Side-chain swaps in a minibinder for an Asticcacaulis HIT domain-containing protein

The starting design is a 70-residue minibinder that lays its second and third helices against a HIT domain-containing protein from Asticcacaulis, mostly along the target's N-terminal stretch.

Target sequence: MSDFIVDPRIEASSIRLGDLRLCELRLQNDARFPWLVLLPKRAGLIELTDVLSEDDAALWADIRAAEKLARLAAAHLGFPVTKINIANLGNIVAQLHIHIIARNDRDPAWPGPVWGFGQAEPFAPERIDALVQTLKTNF

Starting design: SDEIVRNPKLYAKYFKIIYENAKYTGEPKFETKRFKRWVKLQVKAAKNKKLGKRFLKYITKKMKKIIAAN

In silico complex, binder last:
Amino acid sequence: MSDFIVDPRIEASSIRLGDLRLCELRLQNDARFPWLVLLPKRAGLIELTDVLSEDDAALWADIRAAEKLARLAAAHLGFPVTKINIANLGNIVAQLHIHIIARNDRDPAWPGPVWGFGQAEPFAPERIDALVQTLKTNF
Amino acid sequence: SDEIVRNPKLYAKYFKIIYENAKYTGEPKFETKRFKRWVKLQVKAAKNKKLGKRFLKYITKKMKKIIAAN
């Protein structure tokens, strides 16, 4: 039974990069921040703690891999990295999705969170192609 | 809840964006299949069956139009 589906609100705001061990990995379509999103490929997950214990190791391996890829995206974009933010919110889209965002002390939302700050700035087409190919070749 | 099936125009707009973005993944057929499965689940879950039917009809029509335009 293949019940895992990405909510269209997440799909519309992001670009699919591929699959890690447990998760589908996506690039948030917002050029302001190097921002990846993990979705564990299990039906019906809402809270981070809904992930079954037998999936914990794969989840953490994917989080570590996504941080490396977020730092690579940052390098591609010329974005210095002071911090990584890792968060699950879900107040608007309840499907479990985990944000991994590179931050620096001069980014436009610093020191605040990125959620609710301004409006997303979609990547220009030529920039997004190069970034997506760079990330896909480094899985 | 029936919030999703009450908003067919919104989700047709999301499909348009998803389909256009699929050029960067090279997988428009994959994305179309995934979205169709999602629509089926929302229609099945709808408590108001008339709204579910209207949602399905509207979305199906718009998806065909969007795909044909590309």

Binder helix 2 covers the target from Pro8 to Arg16 and reaches Ile128 and Asp129. Helix 3 meets target Ile5 and Pro8 and a charged patch of Glu11, Arg16, Glu24 and Arg26. All structures here are predicted, and every verdict on binding is computed from them, not measured. Each candidate is made from, and compared with, the best design so far, called the template.

1. What does R34I do in binder helix 3, where Arg34 touches target Val6 and forms salt bridges with Glu11 and Glu24, near the like charges of Arg16 and Arg26? Result: The swap is predicted to be very harmful. Ile34 only grazes target Ile5, and helix 2 loses contacts with target Ile15, Arg16 and Ile128. The likely cost is the salt bridges, which a short, uncharged side chain cannot make.

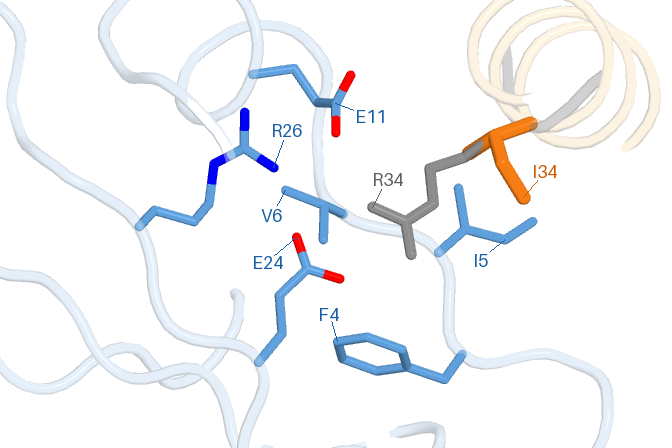
R34I beside target Ile5, Val6, Glu11, Glu24 and Arg26, with the old side chain gray, the new one orange and target residues blue. Throughout, dashed lines are the polar contacts of just the one model drawn; the text follows the consensus of the predictions, so the two can differ.

2. What happens when I18G and N21R are combined in helix 2, where Ile18 rests on target Pro8, Glu11 and Ala12, and Asn21 on target Ile15? Result: Together they are predicted to be severely harmful. The binder cannot be placed reliably on the target, and this candidate alone cannot show which swap is responsible.

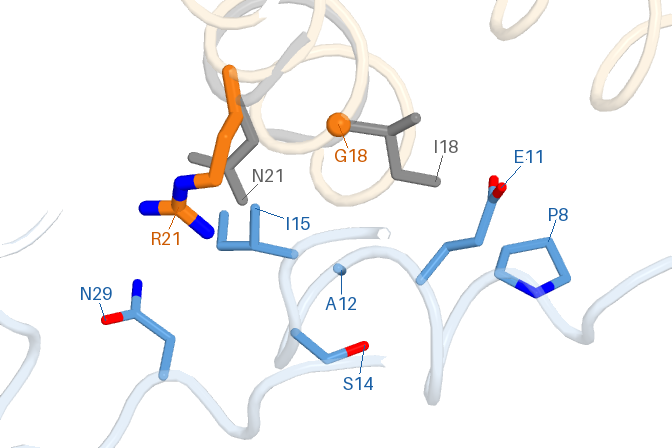
I18G and N21R laid onto the template's pose, near target Pro8, Glu11, Ala12 and Ile15.

3. How does R34W fare, putting a large aromatic ring in place of the arginine that pairs with target Glu11 and Glu24? Result: A very harmful effect is predicted. No dependable binding arrangement emerges. With both isoleucine and tryptophan failing, hydrophobic bulk seems a poor substitute for arginine's charge and reach.

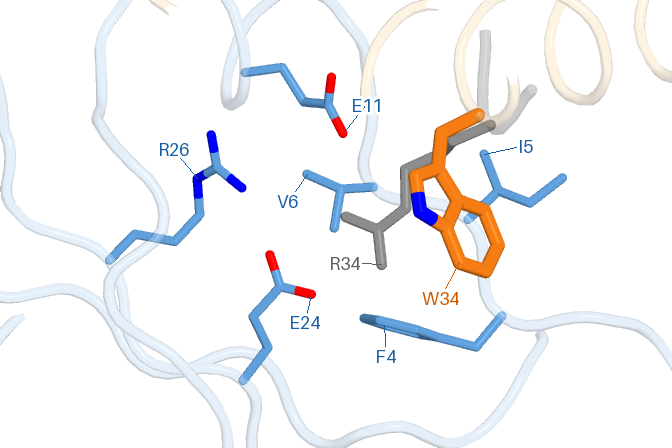
R34W with target Ile5, Val6, Glu11, Glu24 and Arg26.

4. What about W38L, which shrinks the helix 3 side chain lying against target Ile5 and Pro8? Result: It is predicted to be highly harmful. The binder's position becomes uncertain. Leucine is still hydrophobic, but may be too small to cover this patch as tryptophan does.

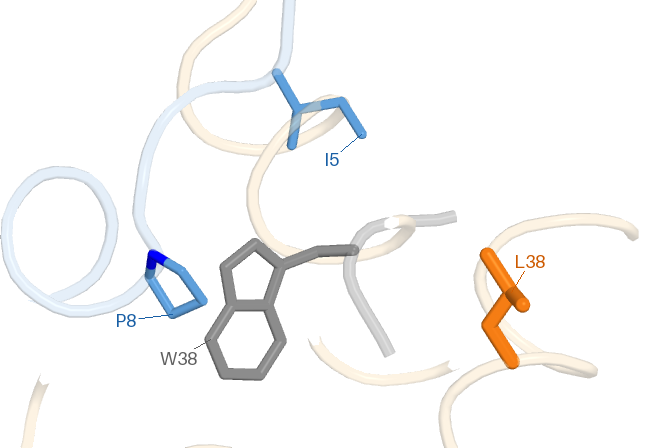
W38L laid onto the template's pose, beside target Ile5 and Pro8.

5. What follows from I18M with E27A, given that binder Ile18 touches target Pro8, Glu11 and Ala12, and binder Glu27 forms a salt bridge with target Arg16? Result: The pair is predicted to be very harmful. The binder shifts, bringing Met18 to target Ala43 and Gly44 and leaving Ala27 without a stable partner. Helix 2 lets go of target Ile15 and Asp129. The missing salt bridge may contribute, but neither swap is tested alone.

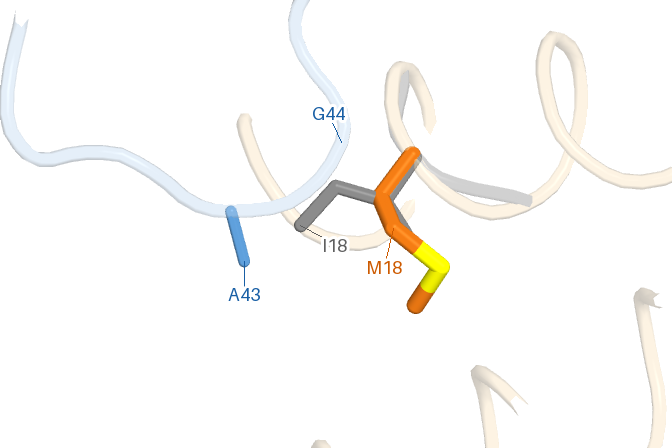
I18M near target Ala43 and Gly44, with the old binder laid onto the new pose.

6. How do Y24I and F30M play out, when binder Tyr24 lies against target Ile15, Ile128 and Asp129, and binder Phe30 just brushes target Arg16? Result: This combination is predicted to be harmful. Ile24 meets target Pro125 and Asp129 but not Ile15 or Ile128, while Met30 leans on target Arg16. Binder Arg37 also loses its hydrogen bond to the backbone of target Ser2. Losing tyrosine's broad ring is a plausible cause, though the two effects cannot be separated.

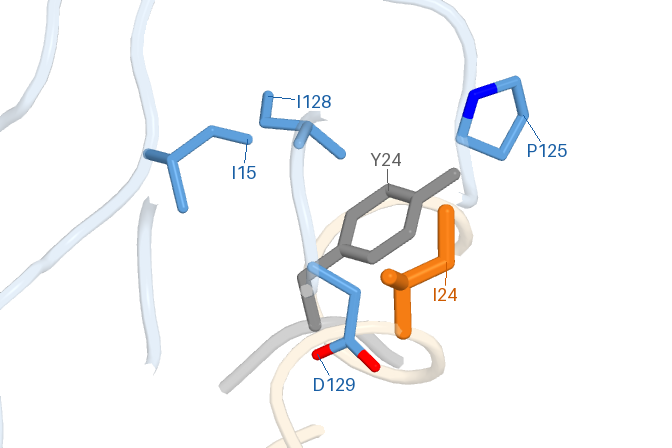
Y24I among target Ile15, Pro125, Ile128 and Asp129.

7. What comes of P28E, which replaces a proline early in binder helix 3 that has no lasting contact with the target? Result: The swap is predicted to be helpful, and it enters the template. Glu28 has no regular partner either, but binder Asn21 gains hydrogen bonds to the backbone of target Ala12 and Ser14. Binder Phe30 settles against target Arg16 as binder Thr25 leaves it. The benefit looks indirect, perhaps an adjustment in how the two helices sit.

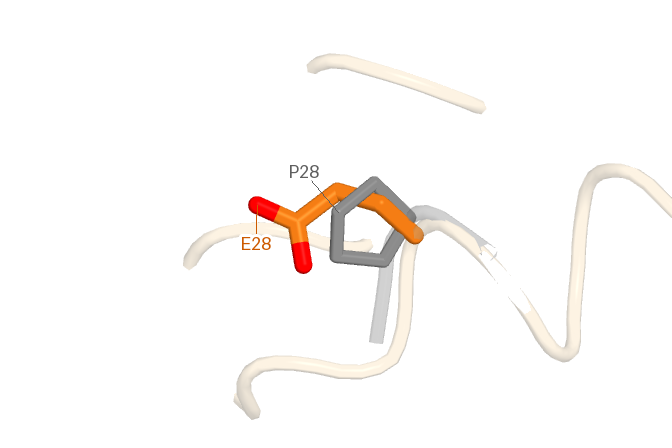
P28E, with no target residue close enough to be drawn.

8. What does F30Q do, replacing the ring now resting on target Arg16 with a polar amide? Result: It is predicted to be strongly harmful. Gln30 makes no persistent target contact, and a salt bridge between binder Glu31 and target Arg26 disappears. The ring probably offers the arginine a packing surface that glutamine lacks.

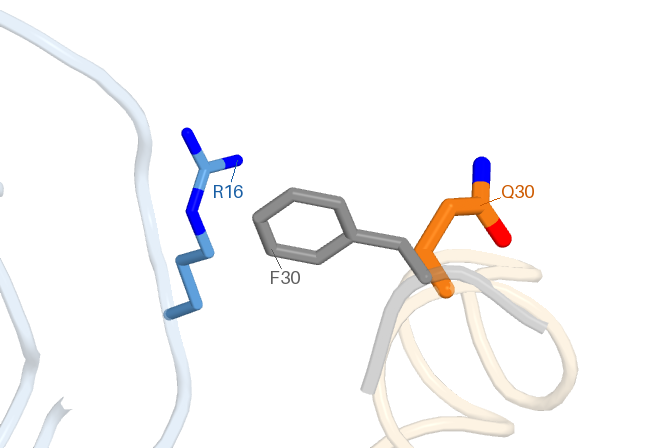
F30Q beside target Arg16.

9. What if Y11R and I18A come together in helix 2, where Tyr11 skims target Pro8 and Arg9, and Ile18 covers target Pro8, Glu11 and Ala12? Result: The prediction is that they are very harmful. No trustworthy placement is found. The new arginine might repel target Arg9, but there are no reliable contacts to confirm this or to divide the blame.

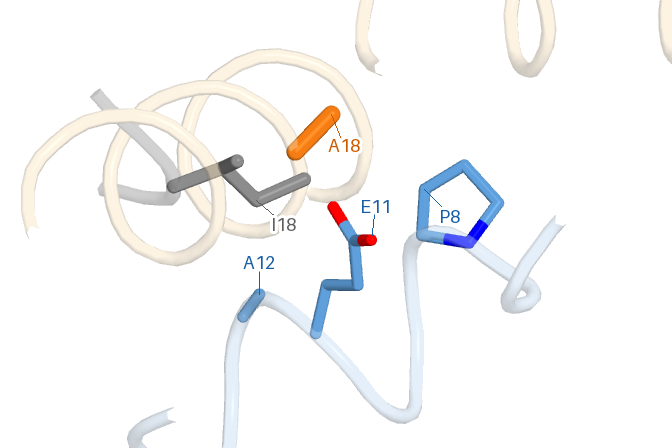
I18A laid onto the template's pose, near target Pro8, Glu11 and Ala12.

10. How does I4W, at a helix 1 position with no regular target contact, combine with F30Q, which removes the ring against target Arg16? Result: The candidate is predicted to be harmful, though less so than F30Q alone. Neither new side chain holds on to the target, and binder Glu31 again loses target Arg26. Binder Glu3 gains a salt bridge with target Arg9, which may be how I4W softens the loss.

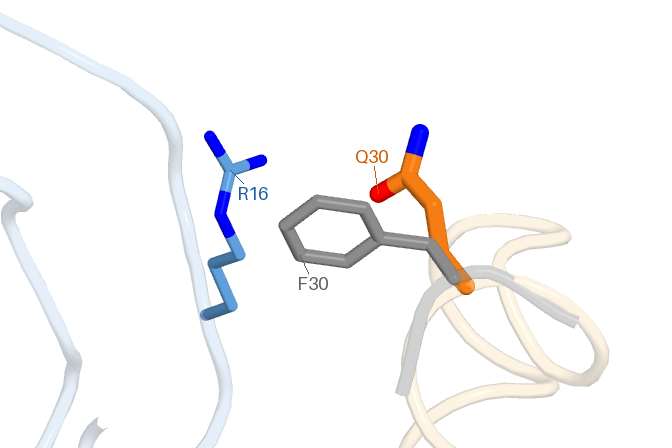
F30Q, from the double swap, with target Arg16.

11. What happens with F30E, which offers target Arg16 an opposite charge in place of the ring it touches? Result: This swap is predicted to be very harmful. Glu30 forms no lasting contact with the target. As with glutamine, the suggestion is that this position needs nonpolar packing more than a polar partner for the arginine.

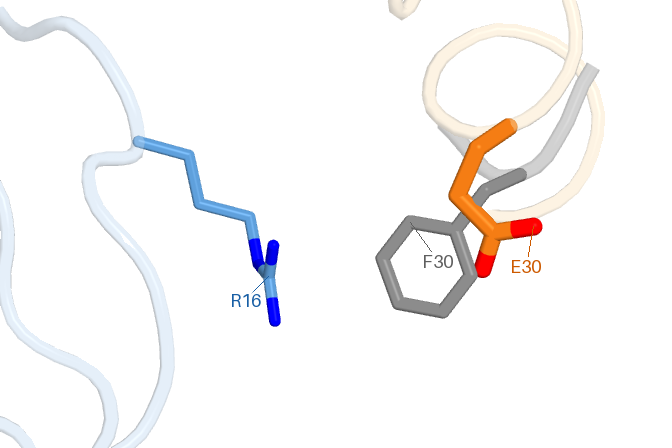
F30E beside target Arg16.

12. What does I18G do alone, removing the side chain that sits on target Pro8, Glu11 and Ala12? Result: It is predicted to be helpful, and joins P28E in the template. Gly18 only lightly meets target Glu11 and Ala12, while binder Tyr14 gains contact with target Pro8. Less bulk may let helix 2 sit closer. This casts suspicion on N21R in candidate 2, although that template lacks P28E.

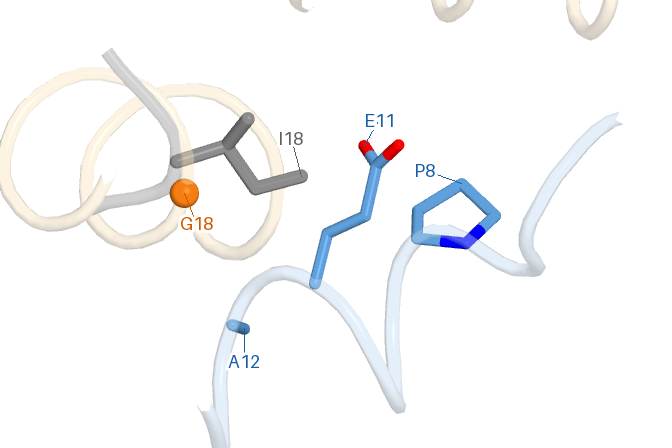
I18G facing target Pro8, Glu11 and Ala12.

13. How does I17L fare, reshaping the helix 2 side chain that touches target Ala12? Result: The swap is predicted to be harmless, with about the same outcome, so the template keeps Ile17. Leu17 still meets target Ala12, and small contact gains and losses appear elsewhere. Either hydrophobic shape seems to serve.

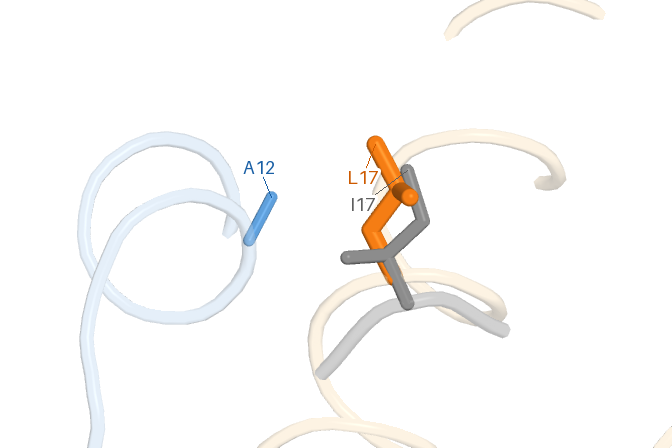
I17L beside target Ala12.

14. What about W38I, which trades the tryptophan over target Ile5 and Pro8 for a compact, branched side chain? Result: A strongly harmful effect is predicted. Ile38 touches the same two residues, so the contacts alone do not explain the drop. Taken with W38L, it suggests that the size or flatness of the ring matters.

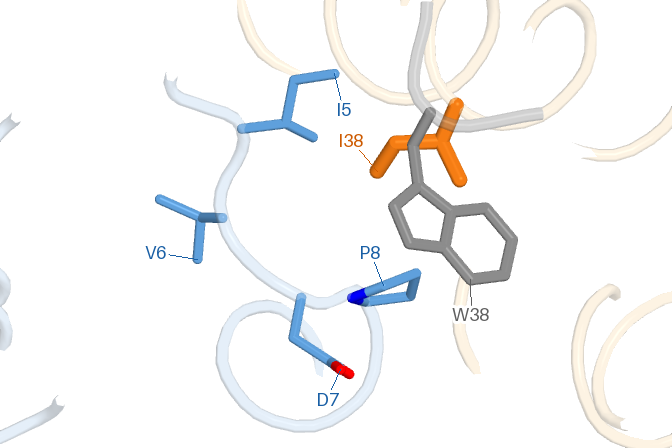
W38I with target Ile5, Val6, Asp7 and Pro8.

15. What follows from F35I in helix 3, where Phe35 rests against target Pro8? Result: The change is predicted to be harmful. Ile35 has no stable target contact, and although binder Phe15 now meets target Pro8, binder Tyr11 and Glu31 lose target Arg9 and Arg26, respectively. Aromatic rings often pack well on proline, and isoleucine is probably too short to reach it.

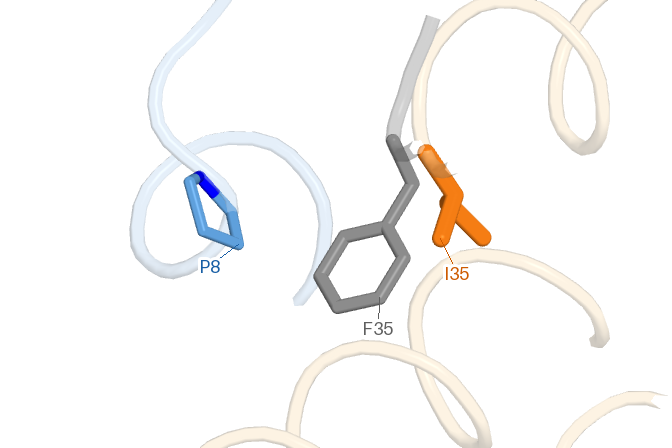
F35I beside target Pro8.

16. What do E31F and I59M do together, when binder Glu31 pairs with target Arg26 but sits near the like charge of target Glu11, and Ile59 in binder helix 4 has no regular target contact? Result: The pair is predicted to be helpful, and both swaps are kept. Phe31 lies against target Glu11 and binder Arg34 gains target Ile5, while Met59 stays out of the interface. Trading charge repulsion for packing may outweigh the lost salt bridge, but neither swap can be credited alone.

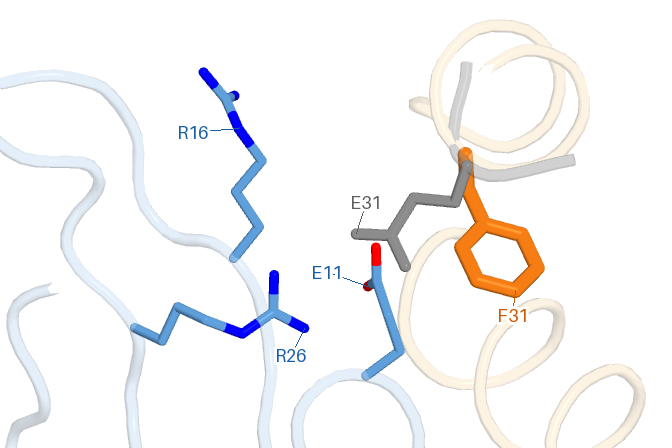
E31F among target Glu11, Arg16 and Arg26.

The best design overall is candidate 16, carrying I18G, P28E, E31F and I59M. It is predicted to bind far better than the start, and its interface is modelled with confidence.

Final design: SDEIVRNPKLYAKYFKIGYENAKYTGEEKFFTKRFKRWVKLQVKAAKNKKLGKRFLKYMTKKMKKIIAAN

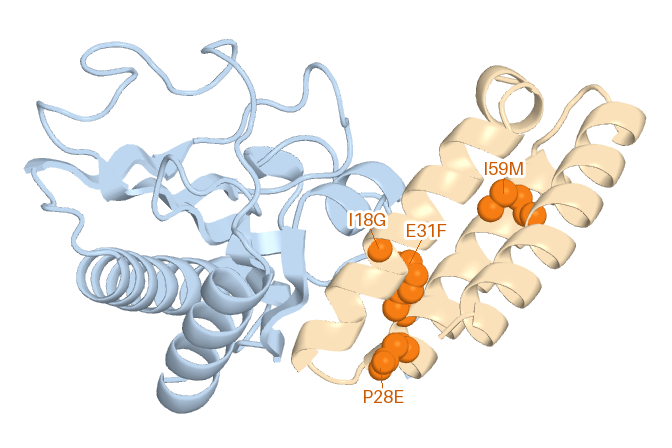
The whole final complex, with the target pale blue, the binder pale orange and side chains that differ from the start as orange spheres.

What does this target want from a binder? On helix 3, the predictions favor arginine at 34 to pair with target Glu11 and Glu24, tryptophan at 38 over target Ile5 and Pro8, and phenylalanines at 35 and 30 against target Pro8 and Arg16, respectively. They prefer glutamate to proline at 28, and support binder Phe31 and Met59 as a pair.

On helix 2, they favor glycine over isoleucine at 18 and accept isoleucine or leucine at 17. The best design also keeps Asn21 for hydrogen bonds to the target backbone, Tyr24 to span target Ile15 and Ile128, and nearby Glu27 to pair with target Arg16, though the evidence for these comes only from double swaps. The predictions argue against hydrophobic replacements at binder position 34, smaller aliphatic side chains at 35 or 38, and polar ones at 30, even when the charge looks complementary.